# Side-chain swaps in an antibody against a mannose-6-phosphate isomerase

A phenylalanine, touched by both chains of the starting antibody Fv, marks this site on the target, a cupin-superfamily mannose-6-phosphate isomerase from Bacillota. All structures and binding outcomes here come from computation, and none has been measured.

Target sequence: MKINNIFDITGTKFPAGRLTRVMVGPGAPIEAEGFVMGYVTIFPQGSVPLHLHHQEEVYVILRGNGKIHVNDETADIKAGDYIYIDSDSTHLLENTSNEDMIMLFCYSPKGIVEHWQEELEGK

Starting antibody: VH: EVQLVQSGAEVKKPGASVKVSCKASGYNLNILNIHWVRQAPGQGLEWIGGINFLFGTKFYRRKFQGRVTMTADTSTSTVYMELSSLRSEDTAVYYCARLNLDLGHVFDYWGQGTLVTVSS VL: DVQVTQSPSSLSASVGDRVTITCRSSQSIKTSEGFEFLSWYLHKPGKAPQLLIYEVSNRASGVPDRFSGSGSGTDFTLTISSLQPEDFATYYCQQMYSGVITFGQGTKVEIK

In silico complex, binder last:
């Protein structure tokens, strides 16, 4: 059994206006065989920008409200909503409110998704 | 190289509308947020609002809600700000600027400014 | 909306002087994650504003070391350690809290 606390993780600030804490995954405080899990604070007007990857993914909205875009579909989302994103689907999450949004993600299979490095490089 | 190029000066009568353009080049449009800040003669800077370029999500300061409309044209990389029901106090230089969220909601690149004069 | 008030409104100083400008917010601007989105700009007549300092104390790219920022909560300071002739300008603080951006009224720095 391994126990850690989300708020002991410094996290990575991304150009799109979010702070991402990877709790489980490669280089995270806990490594799992099959999946990656993180805790994301999305600042007002911030986002997880449009991207895709082969991993299937779930977003769980813990706090706040905004818009989710998956392929050609768009929906308003709020705290308590969870969104399944199929493999190779384009997706984007916007914080359209004046408050921080809190989101948990989990994706599988494990790995570092390419869009994080591209974002940090300004691509 | 990041550049924001605005349309030219405008002279308007009270009650009219003005539409100012801001063309962006030289950076990743996926994360582009363009905001508008104005400066009236002898006054400081005033934030009006902004728009996310790709998805059209708008953020208007309450003071301007109902008078301002912002739009984006991704095919020309251009953002527009339209201010209606103009008054003499709307005379100002209007700047577009990129909101940089990585640096903490700051404006790191600015257009050259557009003078809008409202006079009878 | 959170308001920010600068002090002084104007000042005169000589080249080489240490200059201090303060910015006071009407309430704490610390976010739930502990960030303070407080920044400083330089503005010269006929030019667009230029970012100097972001997140209280970080210098923007290309900004000389003589510029520094400090503070927390409601009280923030821009310091120019040794004023240069090119530093003649109006300085603005800016904050963002709860999605609303406001600027201070400006501080005009005049070189004697």
């Amino acid at each position: 059994m391994k126990i850690n606390n989300i708020f002991d993780i410094t996290g990575t600030k991304f150009p799109a206006g979010r702070l991402t804490r990877v709790m489980v995954g490669p280089g995270a405080p806990i490594e799992a065989e099959g999946f990656v899990m993180g805790y994301v604070t999305i600042f007002p007007q911030g986002s997880v920008p449009l991207h895709l990857h082969h991993q299937e993914e779930v977003y769980v909205i813990l706090r706040g409200n905004g818009k989710i875009h998956v392929n050609d579909e768009t929906a308003d989302i709020k705290a308590g909503d969870y969104i399944y994103i199929d493999s190779d689907s384009t997706h984007l999450l916007e914080n359209t409110s004046n408050e921080d949004m809190i989101m948990l993600f989990c994706y599988s299979p494990k790995g570092i998704v390419e869009h994080w490095q591209e974002e940090l490089e300004g691509k | 190289e990041v550049q924001l190029v605005q349309s030219g000066a405008e002279v308007k009568k009270p009650g009219a509308s003005v539409k100012v353009s801001c063309k962006a080049s030289g950076y990743n449009l996926n994360i582009l947020n363009i905001h508008w800040v104005r400066q009236a003669p002898g006054q400081g800077l005033e934030w009006i609002g902004g728009i996310n370029f790709l998805f059209g999500t708008k953020f208007y300061r309450r003071k301007f809600q109902g008078r301002v409309t912002m739009t984006a044209d991704t095919s020309t990389s251009t953002v527009y700000m339209e201010l209606s029901s103009l008054r003499s106090e709307d005379t100002a230089v209007y700047y577009c600027a990129r909101l940089n969220l990585d640096l903490g909601h700051v404006f790191d690149y600015w257009g050259q400014g557009t003078l809008v004069t409202v006079s009878s | 909306d959170v308001q920010v008030t600068q002090s002084p409104s104007s000042l005169s100083a000589s080249v080489g002087d240490r200059v201090t400008i303060t910015c006071r917010s009407s309430q704490s601007i610390k976010t739930s994650e502990g960030f303070e989105f407080l920044s400083w700009y330089l503005h010269k007549p006929g030019k667009a504003p230029q970012l100097l300092i972001y997140e209280v104390s970080n210098r923007a790219s290309g900004v000389p070391d003589r510029f520094s920022g400090s503070g927390s909560g409601t009280d923030f300071t821009l310091t120019i350690s040794s004023l240069q002739p090119e530093d003649f300008a109006t300085y603005y603080c800016q904050q963002m809290y709860s999605g609303v951006i406001t600027f201070g009224q400006g501080t005009k720095v005049e070189i004697k």

Numbering runs sequentially along each chain. Antibody residues are marked heavy or light, and all others belong to the target. Each step is compared with the parent sequence, the best design so far.

1. What does lengthening an acidic side chain in CDR-H3 do, as in heavy D102E? Predicted binding is improved, and the swap is kept. Glutamate retains the backbone hydrogen bond to target Lys13 and the contact with Pro15, and also reaches Phe14. That reach may help, although the light chain gains hydrogen bonds too.

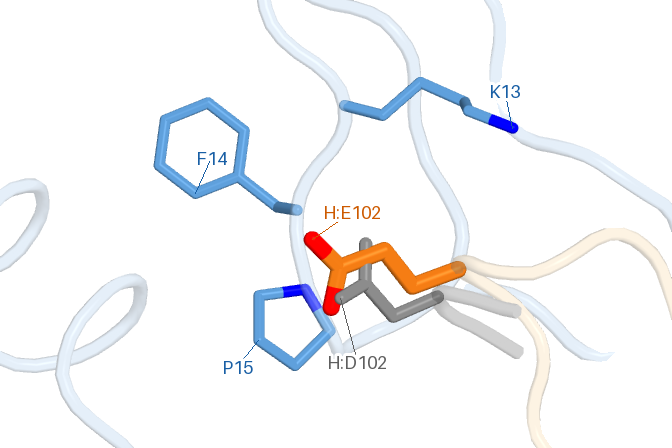
Heavy D102E, with the old side chain in gray, the new in orange, and target Lys13, Phe14 and Pro15 in blue. Here and below, any dashes link polar atoms that lie close in one sampled model; the text counts only contacts that most of the models share.

2. How does heavy F59Q, an amide in place of a CDR-H2 ring, fare? It underperforms in silico and is dropped. Phenylalanine rests against target Gln45 and Thr96. Glutamine hydrogen-bonds to Gln45 and Asn98, but heavy His35 loses its own bond to Gln45. The new polar contacts apparently cannot repay these losses.

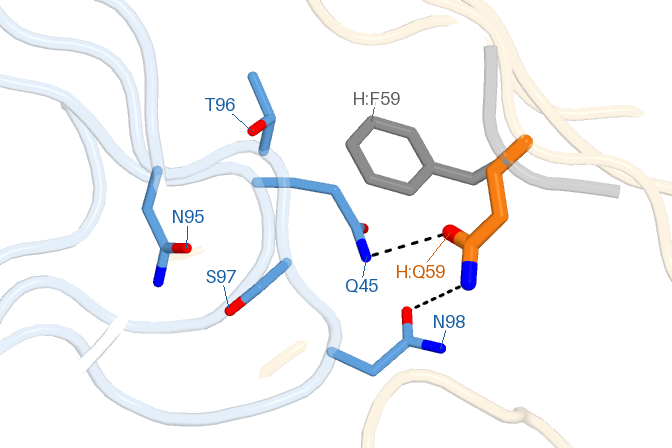
Heavy F59Q beside target Gln45, Thr96 and Asn98.

3. What follows from light T31N in CDR-L1? Computed binding goes up, and the swap joins the parent sequence. Threonine only grazes target Asp100, and asparagine only grazes Asp100 and Phe43. The benefit may be indirect: light Ser32 engages Asp100 more fully and light Glu33 meets Phe43, though some contacts elsewhere disappear.

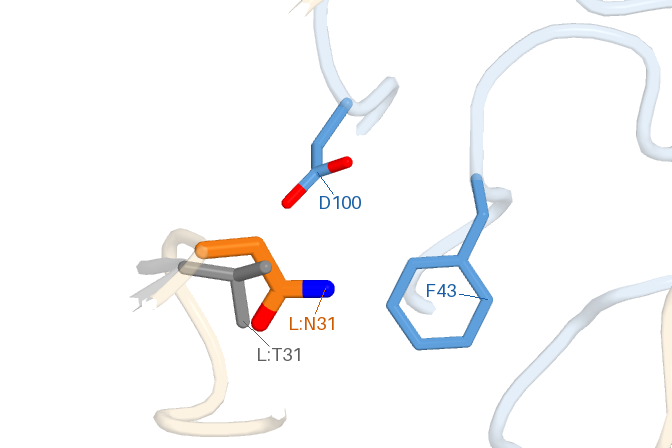
Light T31N near target Phe43 and Asp100.

4. What if heavy H35Y enlarges a ring in CDR-H1? The variant is predicted to bind worse, so histidine stays. Histidine hydrogen-bonds to target Gln45, whereas tyrosine hardly engages it, probably because its polar group sits in a different place.

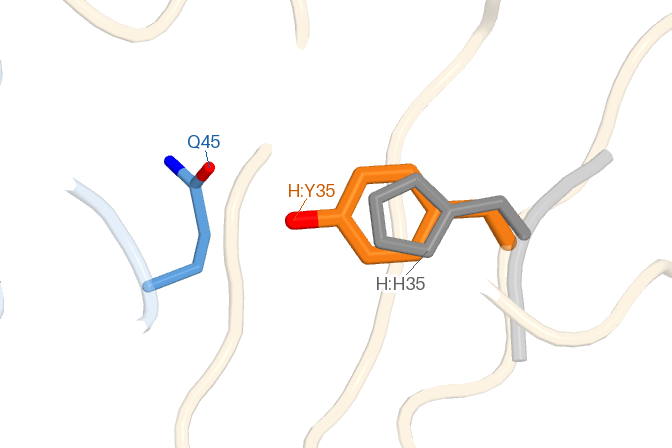
Heavy H35Y with target Gln45.

5. How do heavy N33L in CDR-H1 and heavy E102Y in CDR-H3 act together? They outperform the parent sequence in silico, and both carry forward. Leucine settles against target Gln45, which asparagine merely brushes. Tyrosine preserves glutamate's contacts and adds packing against Lys13. Either swap, or both, could be responsible.

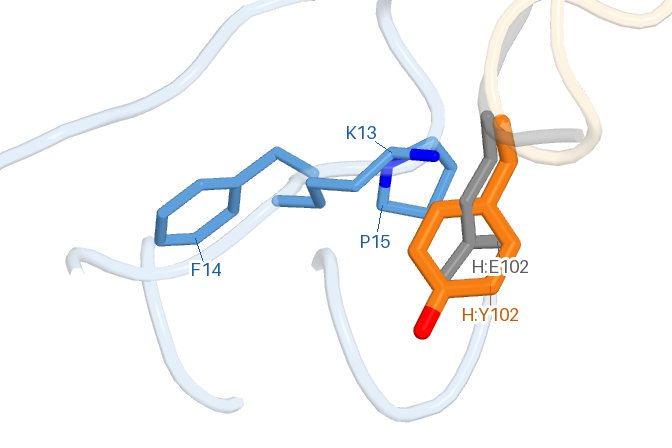
Heavy E102Y alongside target Lys13, Phe14 and Pro15.

6. What comes of shortening side chains with heavy L101V in CDR-H3 and light E33D in CDR-L1? Predicted binding is greatly reduced, and neither is kept. Valine gives up target Ala16 and touches Phe43. Aspartate holds the salt bridge to Arg21 and the hydrogen bond to Thr41, but loses Leu19 and Phe43 and lies near the negative Asp100. Lost packing and repulsion may both contribute, and the blame cannot be divided.

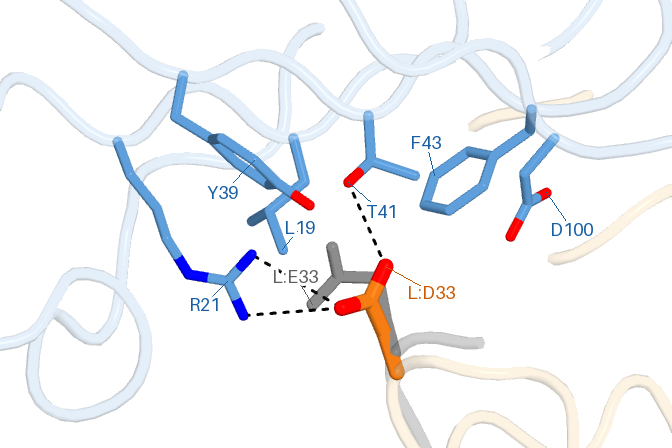
Light E33D among target Leu19, Arg21, Thr41, Phe43 and Asp100.

7. What happens when heavy N52R puts a positive charge in CDR-H2? The design is predicted to bind more tightly and becomes the parent sequence. Asparagine scarcely reaches target Glu94. Arginine lies against it, forms a salt bridge, and hydrogen-bonds to the backbone of Gln45 and Gly46. Its length and charged tip seem well matched to this cluster of oxygens.

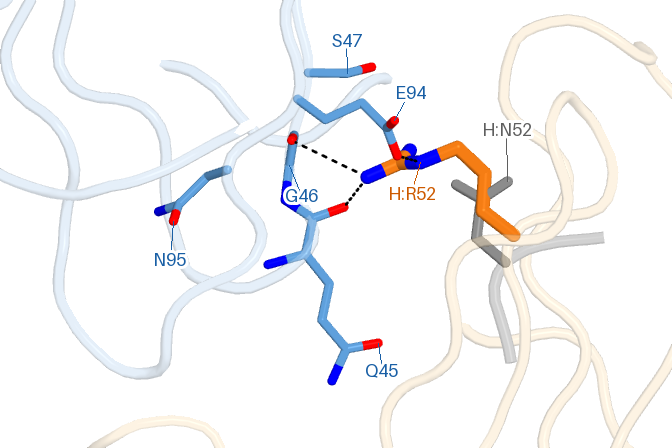
Heavy N52R with target Gln45, Gly46 and Glu94.

8. Does heavy F55L, also in CDR-H2, make a difference? Predicted binding is essentially unchanged, and phenylalanine remains. Both side chains lean on target His69 and Leu92, which suggests that this patch accepts nonpolar bulk with or without a ring.

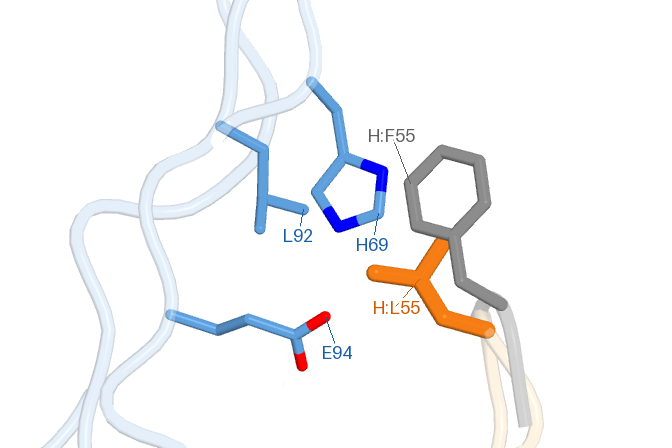
Heavy F55L next to target His69, Leu92 and Glu94.

9. Where do heavy R52L and heavy L54P take the same loop? Computed binding goes down sharply, and both are discarded. The new leucine still touches target Glu94 but cannot make arginine's salt bridge or hydrogen bonds. Proline loses the contact of heavy Leu54 with target Leu50 and may also constrain the loop. Their separate costs are unknown.

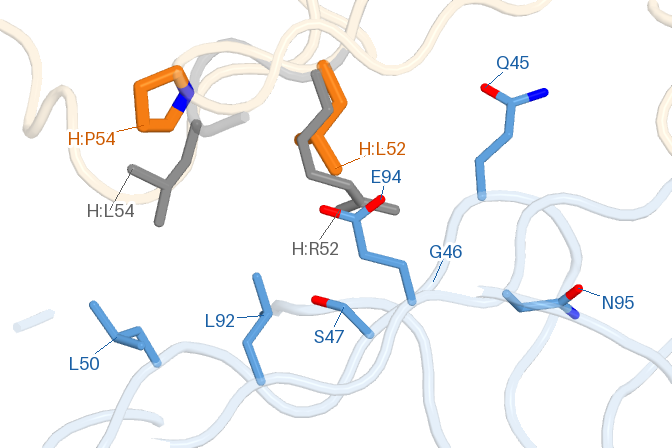
Heavy R52L and L54P with target Gln45, Gly46, Leu50 and Glu94.

10. What about heavy N28L in CDR-H1 with heavy Y102D in CDR-H3? The pair is predicted to bind more weakly and is set aside. Leucine trades a hydrogen bond to the backbone of target Lys123 for packing against Gly122 and Lys123. Aspartate keeps Pro15 but lets go of Lys13 and Phe14. Either change could explain the decline.

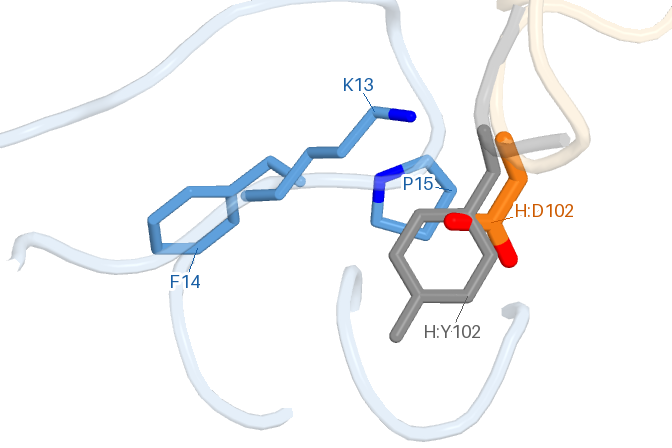
Heavy Y102D near target Lys13, Phe14 and Pro15.

11. How does CDR-L1 respond to light F35L? Computed binding stays about level, and the parent sequence stands. Phenylalanine touches target Lys13 and Phe43, while leucine keeps only Phe43. The lost contact may be minor, or offset by a backbone hydrogen bond gained between light Ser32 and target Asp100.

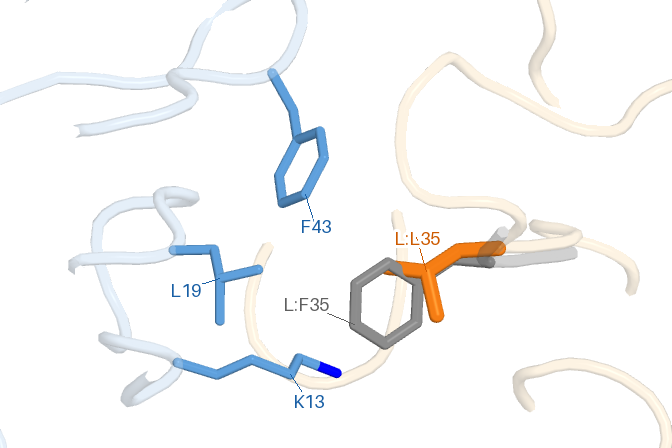
Light F35L beside target Lys13, Leu19 and Phe43.

12. What is the effect of an aromatic swap in CDR-H3, heavy L101Y? The variant is predicted to bind far worse, so leucine stays. Tyrosine keeps leucine's contacts with target Ala16 and Gly17, adds Gln45 and Gly46, and hydrogen-bonds to the backbone of Pro44 and Gln45. Heavy His105 and light Met96, however, lose their hold on Pro44. Crowding is possible, but the contacts do not explain so large a drop.

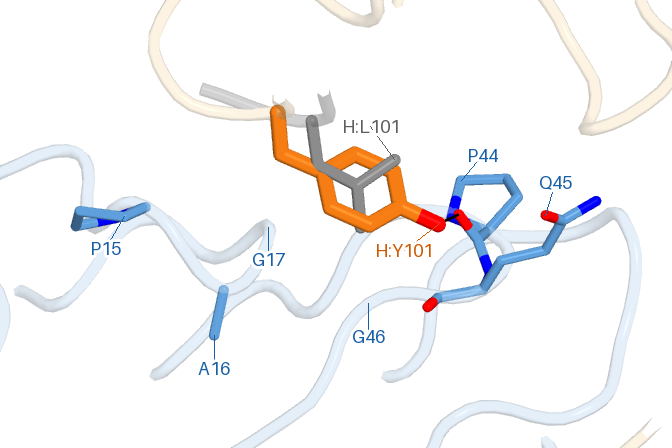
Heavy L101Y among target Ala16, Gly17, Pro44, Gln45 and Gly46.

13. What results when light E33W exchanges a CDR-L1 charge for a large ring? Predicted binding is reduced, and glutamate is retained. Tryptophan touches target Thr41 and hydrogen-bonds to Asp100, but forfeits the Arg21 salt bridge, the Thr41 hydrogen bond and the packing against Leu19 and Phe43. Light Phe35 and light Phe37 also leave Phe43, so both charge and fit probably matter.

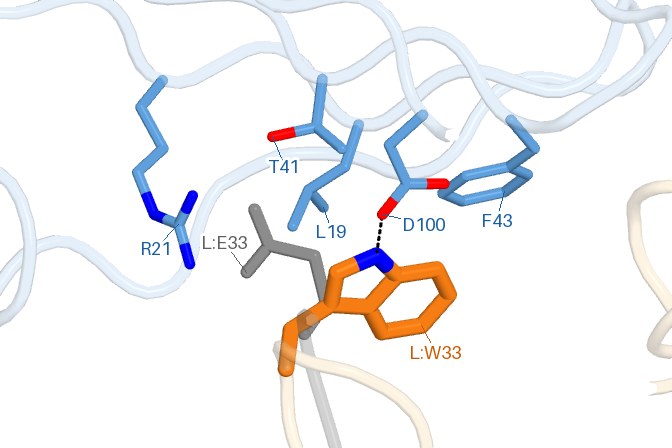
Light E33W with target Leu19, Arg21, Thr41, Phe43 and Asp100.

14. How does heavy Y102A, alone in CDR-H3, compare? It underperforms in silico and is not adopted. Alanine touches only target Pro15, without tyrosine's packing against Lys13 and Phe14 or its backbone hydrogen bond. This isolates tyrosine's advantage over alanine, likely from covering more of the strand.

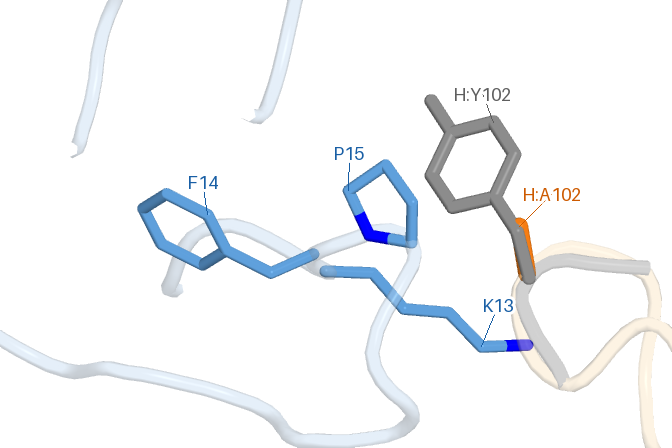
Heavy Y102A beside target Lys13, Phe14 and Pro15.

15. What does a charge reversal in CDR-H2, heavy R52E, bring? Computed binding goes down, and arginine stays. The salt bridge and the hydrogen bonds to the target backbone vanish, leaving a negative charge near target Glu94. Repulsion plausibly adds to those losses.

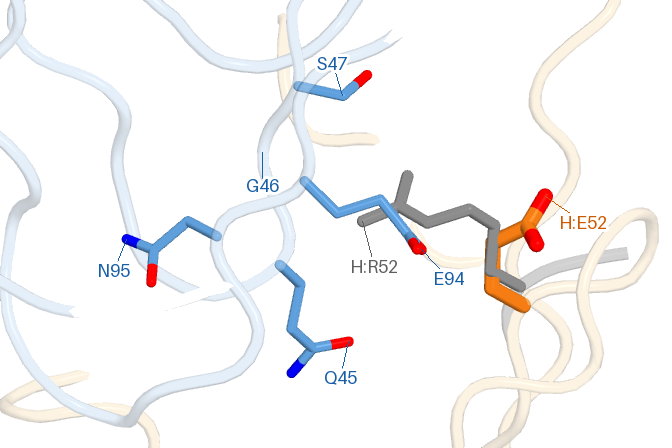
Heavy R52E near target Gln45, Gly46 and Glu94.

The best design overall comes from step 7 and is predicted to bind far better than the start. It carries heavy N33L, heavy N52R, heavy D102Y (by way of glutamate) and light T31N.

Final antibody: VH: EVQLVQSGAEVKKPGASVKVSCKASGYNLNILLIHWVRQAPGQGLEWIGGIRFLFGTKFYRRKFQGRVTMTADTSTSTVYMELSSLRSEDTAVYYCARLNLYLGHVFDYWGQGTLVTVSS VL: DVQVTQSPSSLSASVGDRVTITCRSSQSIKNSEGFEFLSWYLHKPGKAPQLLIYEVSNRASGVPDRFSGSGSGTDFTLTISSLQPEDFATYYCQQMYSGVITFGQGTKVEIK

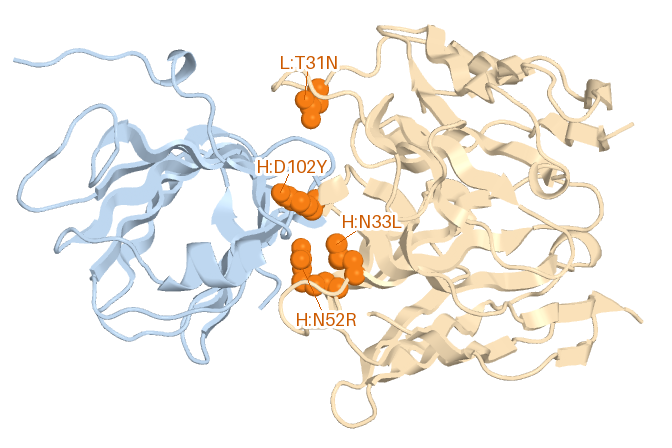
The whole final complex, with the target in pale blue, the antibody in pale orange and side chains that differ from the start as orange spheres.

What does this target want from a binder? The predictions favor long, oppositely charged partners for its charges: heavy Arg52 at target Glu94, and light Glu33 at target Arg21. They also favor enough reach at heavy position 102 to span Lys13 to Pro15, as tyrosine does. Around target Gln45, they prefer the hydrogen bond of heavy His35 and the ring of heavy Phe59. Leucine is the best-ranked choice tried at heavy position 101, against Ala16 and Gly17, and light Asn31 seems to help through its neighbors. Heavy position 55 and light position 35 each accept phenylalanine or leucine.

The predictions argue against acids close to target Glu94 and perhaps Asp100, and against bulky rings at heavy positions 35 and 101 or light position 33. Extra hydrogen bonds appear to be a poor trade when they cost neighboring residues their contacts.